# Substitutions in an antibody Fv against a bacterial 2Fe-2S domain protein

The starting design was an antibody Fv set against a bacterial 2Fe-2S iron-sulfur cluster binding domain-containing protein. All structures and binding effects are model predictions, and experiments might show otherwise.

Target: MSTLRFKPSGKVLDVPKGTLLIDAIRSAGLPIASACGDELVCAKCGVRVLEGRVTRESPVERDTKRRNRVPPELRLACALRVHNDLIISADYWGSDS

Starting design: VH: QVQLKESGPGLVAPSQSLSITCTVSGFSSPLVFDNWVRQPPGKGLEWLGMIKYDGDKYYNSALKSRLSISKDNSKSQVFLKMNSLHTDDTARYYCARLDSEGVSYWGQGTTLTVSS VL: DIQMTQSPASLSASVGETVTITCRASGNVDDDLAWYQQKQGKSPQLLVYYASKLADGVPSRFSGSGSGTQYSLKINSLQPEDFGSYYCQHYDDTSWTFGGGTKLEIK

Modelled complex:
Amino acid sequence: MSTLRFKPSGKVLDVPKGTLLIDAIRSAGLPIASACGDELVCAKCGVRVLEGRVTRESPVERDTKRRNRVPPELRLACALRVHNDLIISADYWGSDS
Amino acid sequence: QVQLKESGPGLVAPSQSLSITCTVSGFSSPLVFDNWVRQPPGKGLEWLGMIKYDGDKYYNSALKSRLSISKDNSKSQVFLKMNSLHTDDTARYYCARLDSEGVSYWGQGTTLTVSS
Amino acid sequence: DIQMTQSPASLSASVGETVTITCRASGNVDDDLAWYQQKQGKSPQLLVYYASKLADGVPSRFSGSGSGTQYSLKINSLQPEDFGSYYCQHYDDTSWTFGGGTKLEIK
Repeated sequence: MSTLRFKPSGKVLDVPKGTLLIDAIRSAGLPIASACGDELVCAKCGVRVLEGRVTRESPVERDTKRRNRVPPELRLACALRVHNDLIISADYWGSDS
Repeated sequence: QVQLKESGPGLVAPSQSLSITCTVSGFSSPLVFDNWVRQPPGKGLEWLGMIKYDGDKYYNSALKSRLSISKDNSKSQVFLKMNSLHTDDTARYYCARLDSEGVSYWGQGTTLTVSS
Repeated sequence: DIQMTQSPASLSASVGETVTITCRASGNVDDDLAWYQQKQGKSPQLLVYYASKLADGVPSRFSGSGSGTQYSLKINSLQPEDFGSYYCQHYDDTSWTFGGGTKLEIK
């Protein structure tokens, strides 16, 4: 299990290791754009990893971000799996709900 | 678990066309590159081409004129077509998927023999 | 176009020995480099990706190293199941390139 902490809401969620980050965010009830079923899925799912170790961007994630002009500091929630405890934020998350 | 499985004709005459299907299961993210690789008997691995999540395609330049890669996302299938077969195309054909974390997943391969 | 030169093409070694296989890229591959093991009649099995990250389930006697254009796979204390063929591979967003392979045989 790995613990996710979401800012600014303060929500906390425990998920199995290997859980796709976008699925964990949806389980927490947080808004996240775009289903991962489209051809350019998750280009609008950018998040900030504030703390915790994540995998290096693969050619797949890098190509997707480049095509969609996603800022380099963001990671795509549909491209990351949760392997460690993380603190995550997104510019489009409001105050607590 | 993630599984890839190739299905093809086994034996084909020279000058005819090859069609191979790769069926993928157990994979939840669409952010992938799907690749085709072949291996002639006793020889090394040769990359044939790639289809990206958005449908863009790239081919081995030496074989580009004979290759076509496509996919059907609704069936989780990737297709390889190769025209104008020659006996040198005898090989084991693999599909392989590169995920967003940089891990590759391989099928067991399917053998194509090109013979009169 | 990146080309991968793998050496040696074949290698004989005894159980318990340590071996090193090398791969040279024609240009900087920025650690987007993988190593595979392939046993006779089987599909390639991922050993290492990102030059040095061990794939799940791969024994710790395998290790990858290098950067830029020079990469190595090291196998410590060879076991009988380690004999077979090994390939390096560069992977990027437009192509894959394999090294020529190394056949590791029992001495």

Numbering is sequential along each chain. Antibody residues are marked heavy or light, and unmarked residues belong to the target.

The Fv sat across the helix beginning at Pro59, with heavy Phe33 and heavy Leu98 covering Pro59 and Val60. Around this patch, heavy-chain aspartates paired with Arg67, and light-chain aspartates with Arg56, Arg62 and Arg66. Each mutant was made from and compared with the template, the best design so far.

## The helix and its flanking loops

The first mutant was heavy Y53W + heavy D54K + light Y50D. Heavy Tyr53 had hydrogen-bonded to Asp63 and Thr64, heavy Asp54 had paired with Arg67, and light Tyr50 had bonded to the Arg56–Ser58 backbone. Predicted affinity was far lower, with no reliable pose. Placing lysine beside Arg67 may have turned attraction into repulsion.

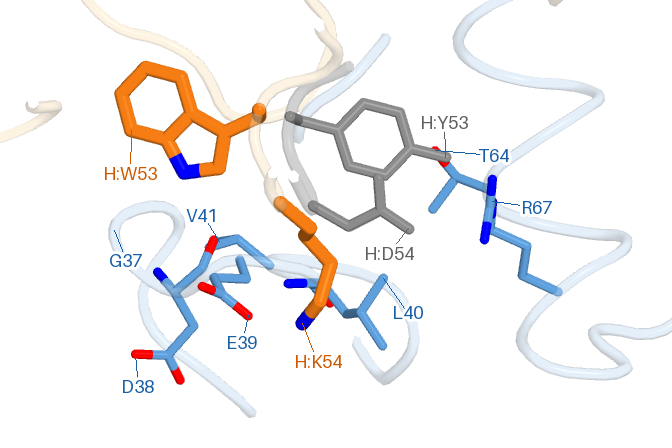
Heavy Y53W + heavy D54K are overlaid on the template pose near Thr64 and Arg67, with old side chains gray, new ones orange and target residues blue. Only one of the repeated predictions is pictured each time, with dashes for its possible hydrogen bonds; the text counts only contacts that most of the models share.

Heavy E101Y + light D31Y + light Y50N + light D92F replaced a glutamate against Thr55, Arg81 and His83, the backbone-binding tyrosine, and aspartates grazing Arg56 and Pro59. The mutant was predicted to bind much more weakly and could not be placed confidently. Asparagine, like aspartate, may be too short to reproduce the bonds of light Tyr50.

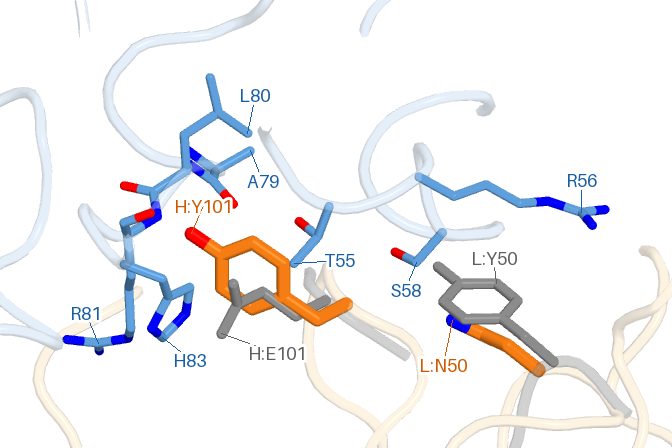
Heavy E101Y + light Y50N are overlaid on the template pose near Arg56 and Arg81.

In heavy Y58D + heavy L98V + heavy S100F + heavy G102Y, the old leucine had covered Pro59 and Val60 and the serine had bonded to Ser58 and Ala79, while the others made marginal contact. The set was computed to be strongly unfavorable. No dependable pose emerged, but two new rings could have crowded CDR-H3.

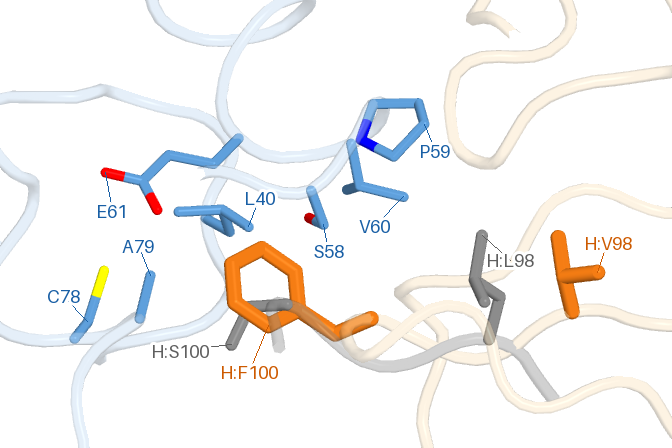
Heavy S100F + heavy L98V appear with Pro59, Val60 and Ala79.

Heavy V32T + heavy D54S + light K53N altered an Arg67 partner and two residues grazing Val60 and Thr55. Predicted affinity was lower. The Fv shifted, with heavy Ser54 bonding through its backbone to Glu51 and light Asn53 bonding to Arg56. Lost contacts at Ala79 and Asp63 probably outweighed these gains.

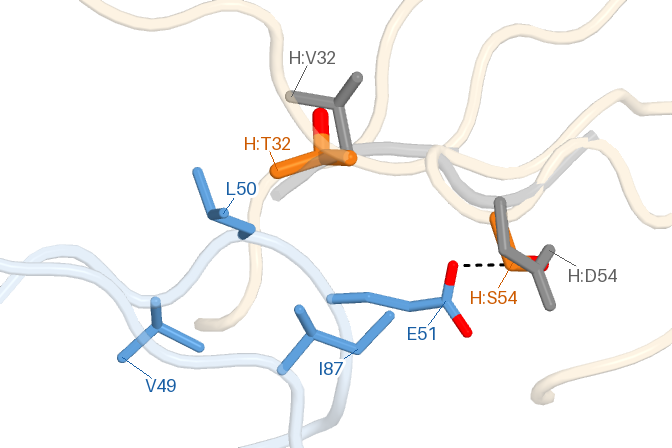
Heavy D54S + heavy V32T appear near Val49 and Glu51, with the template overlaid on the new pose.

Heavy D54S + heavy Y58N + light D92S + light D93S replaced salt-bridge partners of Arg67 and Arg66 and two marginal contacts. Predicted affinity was essentially unchanged, and the template was kept. Light Ser93 rested against Asp63, where relief of charge repulsion may have offset the lost bridges.

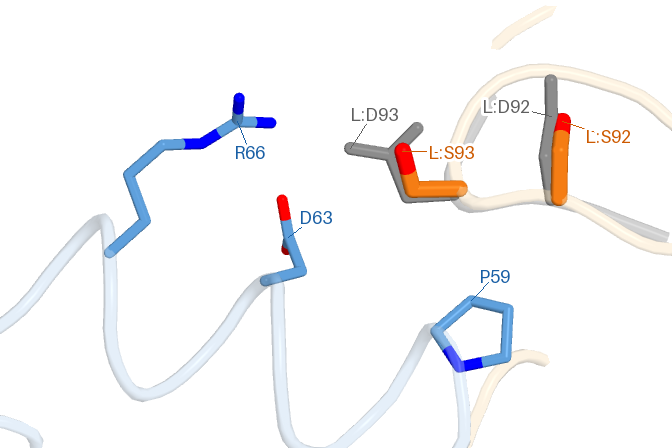
Light D93S + light D92S appear with Pro59, Asp63 and Arg66.

## Around CDR-H1

Heavy L31F + heavy F33Y + heavy E101D + light D32S changed the leucine against Thr64, Cys78 and Ala79, the central phenylalanine, the His83 partner, and the aspartate bridging Arg56 and Arg62. Binding was predicted to be much weaker, and the pose was uncertain. Added bulk or lost salt bridges could have been responsible.

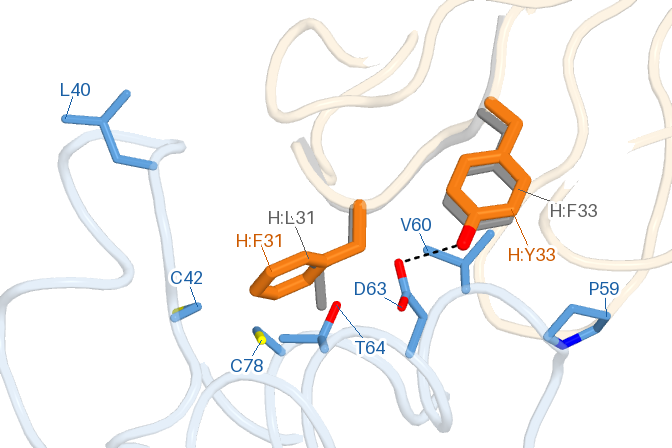
Heavy L31F + heavy F33Y appear with Val60, Asp63 and Thr64.

Heavy L31W + heavy K52Q + heavy L98E + light D31W exchanged both packing leucines, the lysine paired with Asp63, and an aspartate near Arg56. This was computed to be highly unfavorable, without a trustworthy pose. Burying glutamate against nonpolar Pro59 and Val60 was one plausible cost.

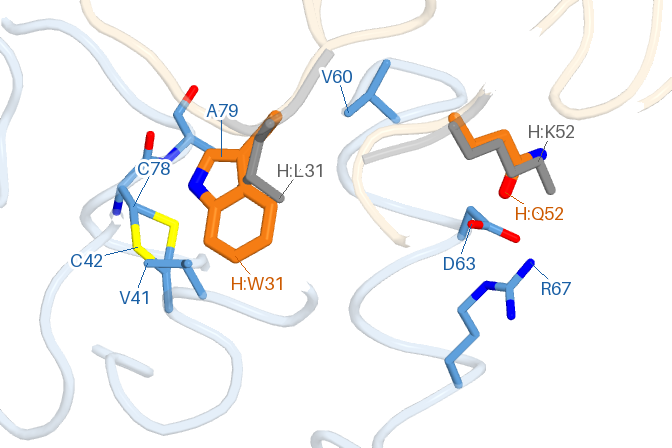
Heavy L31W + heavy K52Q are overlaid on the template pose near Asp63 and Cys78.

Heavy V32S + heavy D54S + light D92S involved an Arg67 bridge and faint contacts with Val60 and Pro59. Predicted affinity fell sharply, and placement was unreliable. The latter two substitutions had been tolerated together earlier, casting suspicion on a small polar residue at heavy position 32, although its slight contact offered no explanation.

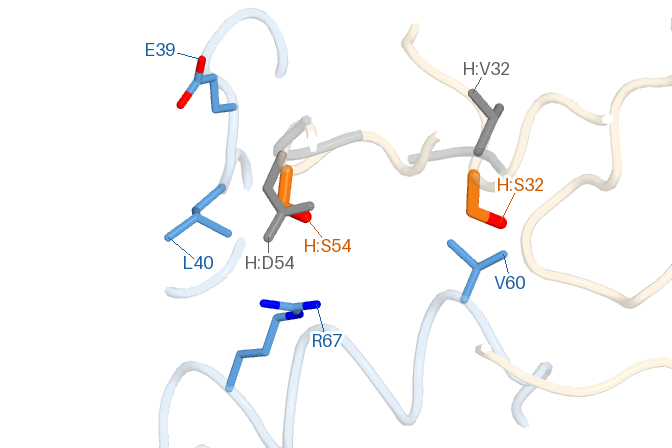
Heavy D54S + heavy V32S are overlaid on the template pose near Val60 and Arg67.

## CDR-H3 and the neighboring light-chain loops

In heavy P30I + heavy S100V + heavy E101V + light D32Y, the proline had grazed Gly37 and Val41, the serine and glutamate had made polar contacts including Ala79 and His83, and the aspartate had bridged Arg56 and Arg62. The mutant was predicted to bind more tightly and became the template. Heavy Val100 kept the backbone bond to Ser58 while nestling against Val60, Glu61 and Ala79, and heavy Val101 met Ala79 and Arg81. Light Tyr32 lay over Ser58, Pro59 and Arg62, hydrogen-bonding to Arg62 and the Glu57 backbone. Broader packing probably more than repaid the lost polar bonds.

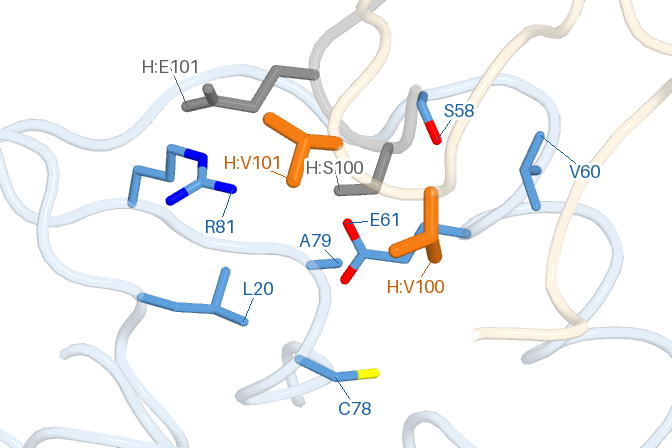
Heavy S100V + heavy E101V appear with Val60, Ala79 and Arg81.

Heavy I30Q + heavy V100H + light D31E replaced one newly packed valine and residues brushing Asp38 and Arg56. Predicted affinity was much lower. Heavy His100 bonded to the Cys78 backbone but lacked the packing against Val60 and Glu61, and heavy Val101 lost Arg81. The site seemed poorly suited to a ring.

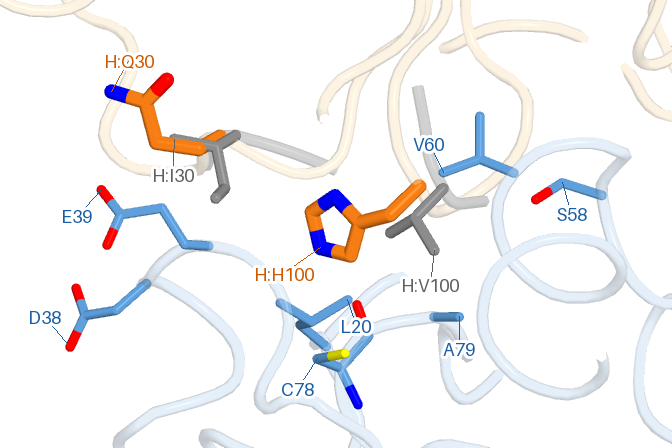
Heavy V100H + heavy I30Q appear with Asp38, Cys78 and Ala79.

Heavy V32Y + heavy V103E changed one valine grazing Val60 and another without steady contact. The pair was computed to be favorable and was carried forward. Heavy Glu103 formed a salt bridge with Arg81, the likelier source of the gain, since heavy Tyr32 still scarcely reached Val60.

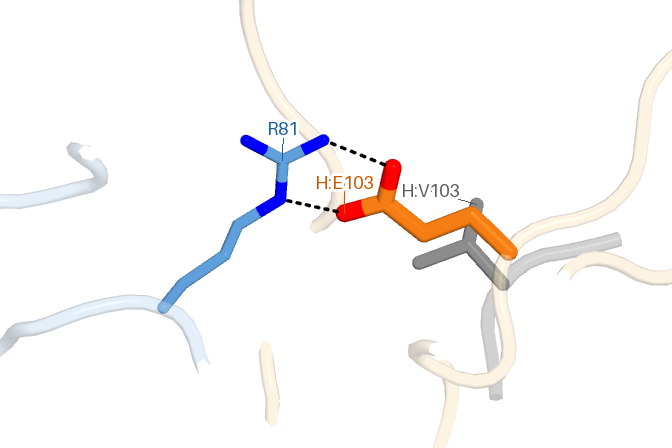
Heavy V103E appears with Arg81.

Of the residues replaced in heavy S104M + light S52D + light K53N, only the lysine had a steady contact, with Thr55. Predicted affinity rose, making this the template. None of the new side chains held the target steadily, so the contacts gave no direct explanation. Elsewhere, heavy Tyr53 gained a bond to Asp63 and light Tyr32 settled against Arg56.

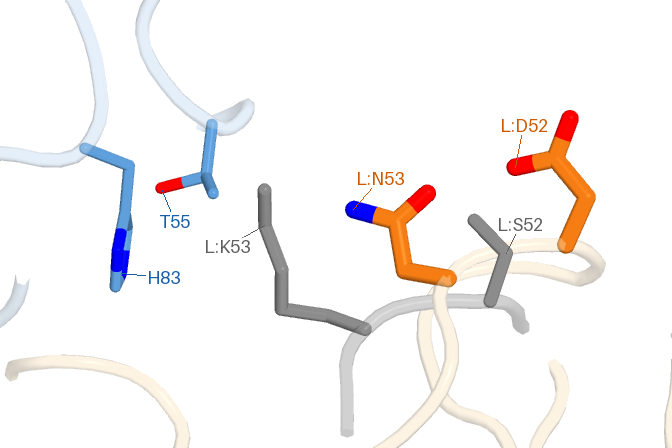
Light K53N + light S52D appear with Thr55 and His83.

Heavy V100S + heavy V101E + light Y32D restored starting residues in place of the valines on Ala79 and the tyrosine over Arg56, Pro59 and Arg62. The mutant was predicted to bind far more weakly. Polar bonds to Ala79 and His83 returned, as did the Arg62 salt bridge, but heavy Glu103 lost its bridge to Arg81, perhaps through competition from heavy Glu101. This supported the three replaced residues as a group without separating their contributions.

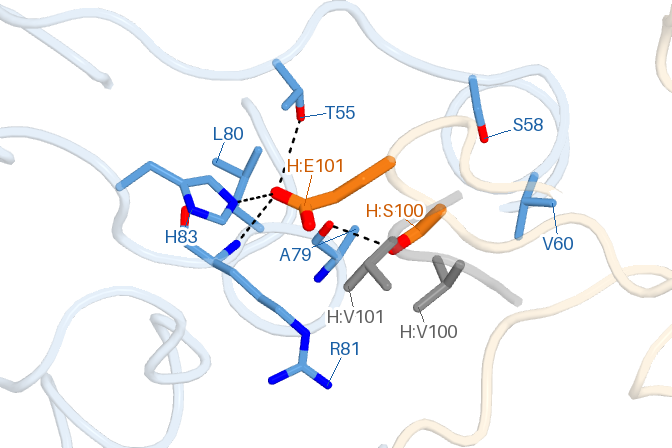
Heavy V100S + heavy V101E appear with Ala79, Arg81 and His83.

## The Pro59 patch and its charged rim

Heavy L31K + heavy G102A + light Y32R + light D93W altered contacts with Thr64, Ser58 (faintly), Arg62 and Arg66, respectively. The combination was computed to be very unfavorable, and no convincing pose was found. An arginine introduced beside Arg56 and Arg62 would probably be repelled.

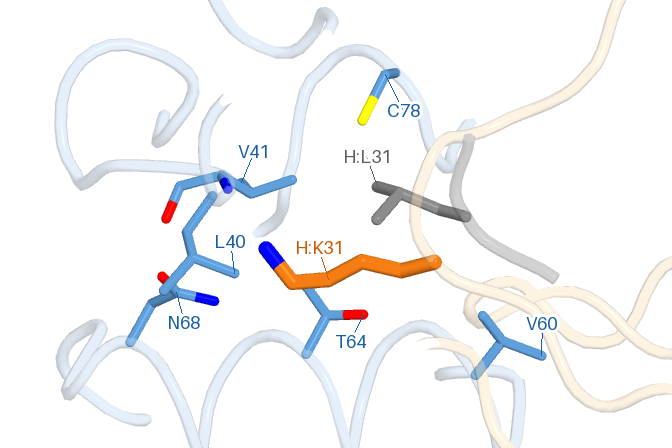
Heavy L31K is overlaid on the template pose near Leu40, Thr64 and Cys78.

Heavy D56T + light D31E exchanged aspartates paired with Arg67 and Arg56. Predicted affinity stayed about level, and the template was retained. Light Glu31 preserved the Arg56 bridge, whereas heavy Thr56 only skimmed Arg67, for which heavy Asp54 may have been partner enough.

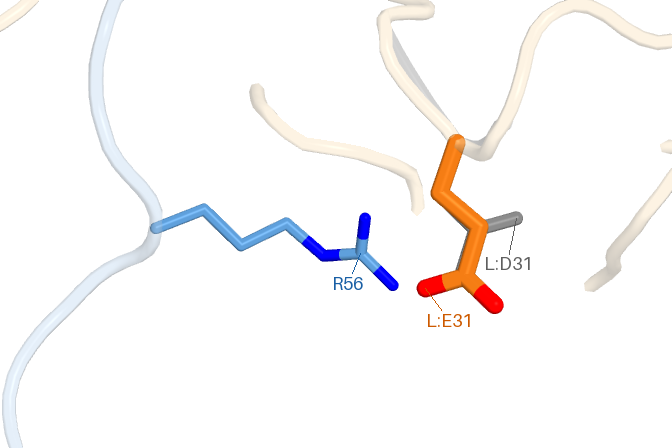
Light D31E appears with Arg56.

Heavy F33N + light Y32D + light Y91W + light D92L changed three rings lying against Pro59 and an aspartate at its edge. Weaker binding was predicted. Light Trp91 kept the proline contact and light Asp32 bridged Arg56 and Arg62, but heavy Asn33 hardly reached Val60. The salt bridges apparently could not replace aromatic packing.

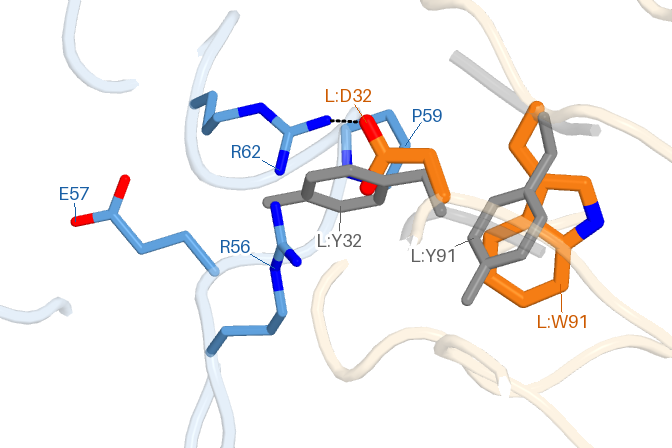
Light Y32D + light Y91W appear with Arg56, Pro59 and Arg62.

Heavy L98G + heavy V101L + light Y32L replaced side chains covering Pro59, Val60, Ala79 and Arg62. Predicted affinity dropped steeply. The Fv moved, taking heavy Leu101 to Glu51 and leaving heavy Gly98 without steady contact. Removing the central leucine may have helped unseat it.

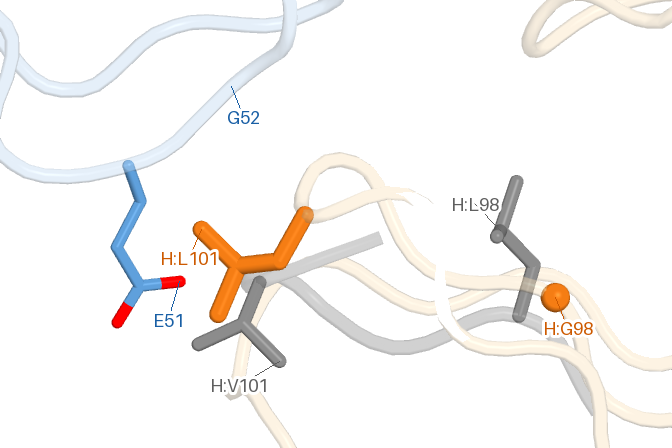
Heavy V101L + heavy L98G appear with Glu51 and Gly52, with the template overlaid on the new pose.

## The whole interface

The best design combined heavy P30I + V32Y + S100V + E101V + V103E + S104M with light D32Y + S52D + K53N. It was predicted to bind far more tightly than the start, with a confidently modelled interface.

Final design: VH: QVQLKESGPGLVAPSQSLSITCTVSGFSSILYFDNWVRQPPGKGLEWLGMIKYDGDKYYNSALKSRLSISKDNSKSQVFLKMNSLHTDDTARYYCARLDVVGEMYWGQGTTLTVSS VL: DIQMTQSPASLSASVGETVTITCRASGNVDDYLAWYQQKQGKSPQLLVYYADNLADGVPSRFSGSGSGTQYSLKINSLQPEDFGSYYCQHYDDTSWTFGGGTKLEIK

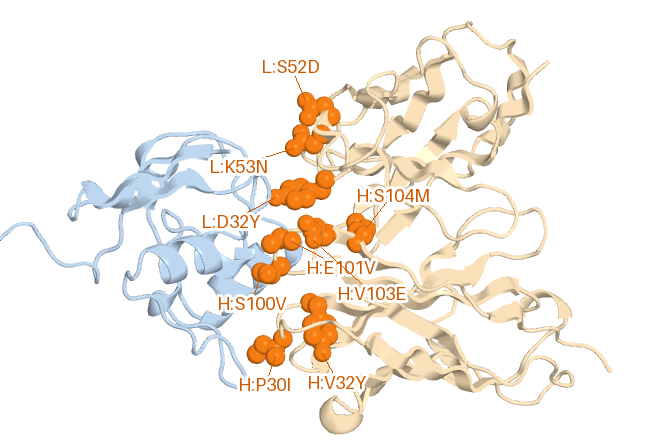
The final complex shows the target in pale blue, the Fv in pale orange and substituted side chains as orange spheres.

Although substitutions were only tested in groups, the predictions favored a nonpolar cover for Pro59 and Val60, supplied by heavy Phe33, heavy Leu98 and light Tyr91. They also favored compact hydrophobic residues at heavy positions 100 and 101 against Ala79, and tyrosines at light positions 32 and 50 and heavy position 53, long enough to reach hydrogen-bond partners. At the rim, acidic side chains suited Arg56, Arg67 and Arg81, though some salt bridges appeared dispensable. The predictions disfavored combinations that put rings at heavy position 100, small polar residues at heavy position 32, bulk or charge at heavy position 31, or positive charge beside the target's arginines, as well as those that thinned the central packing.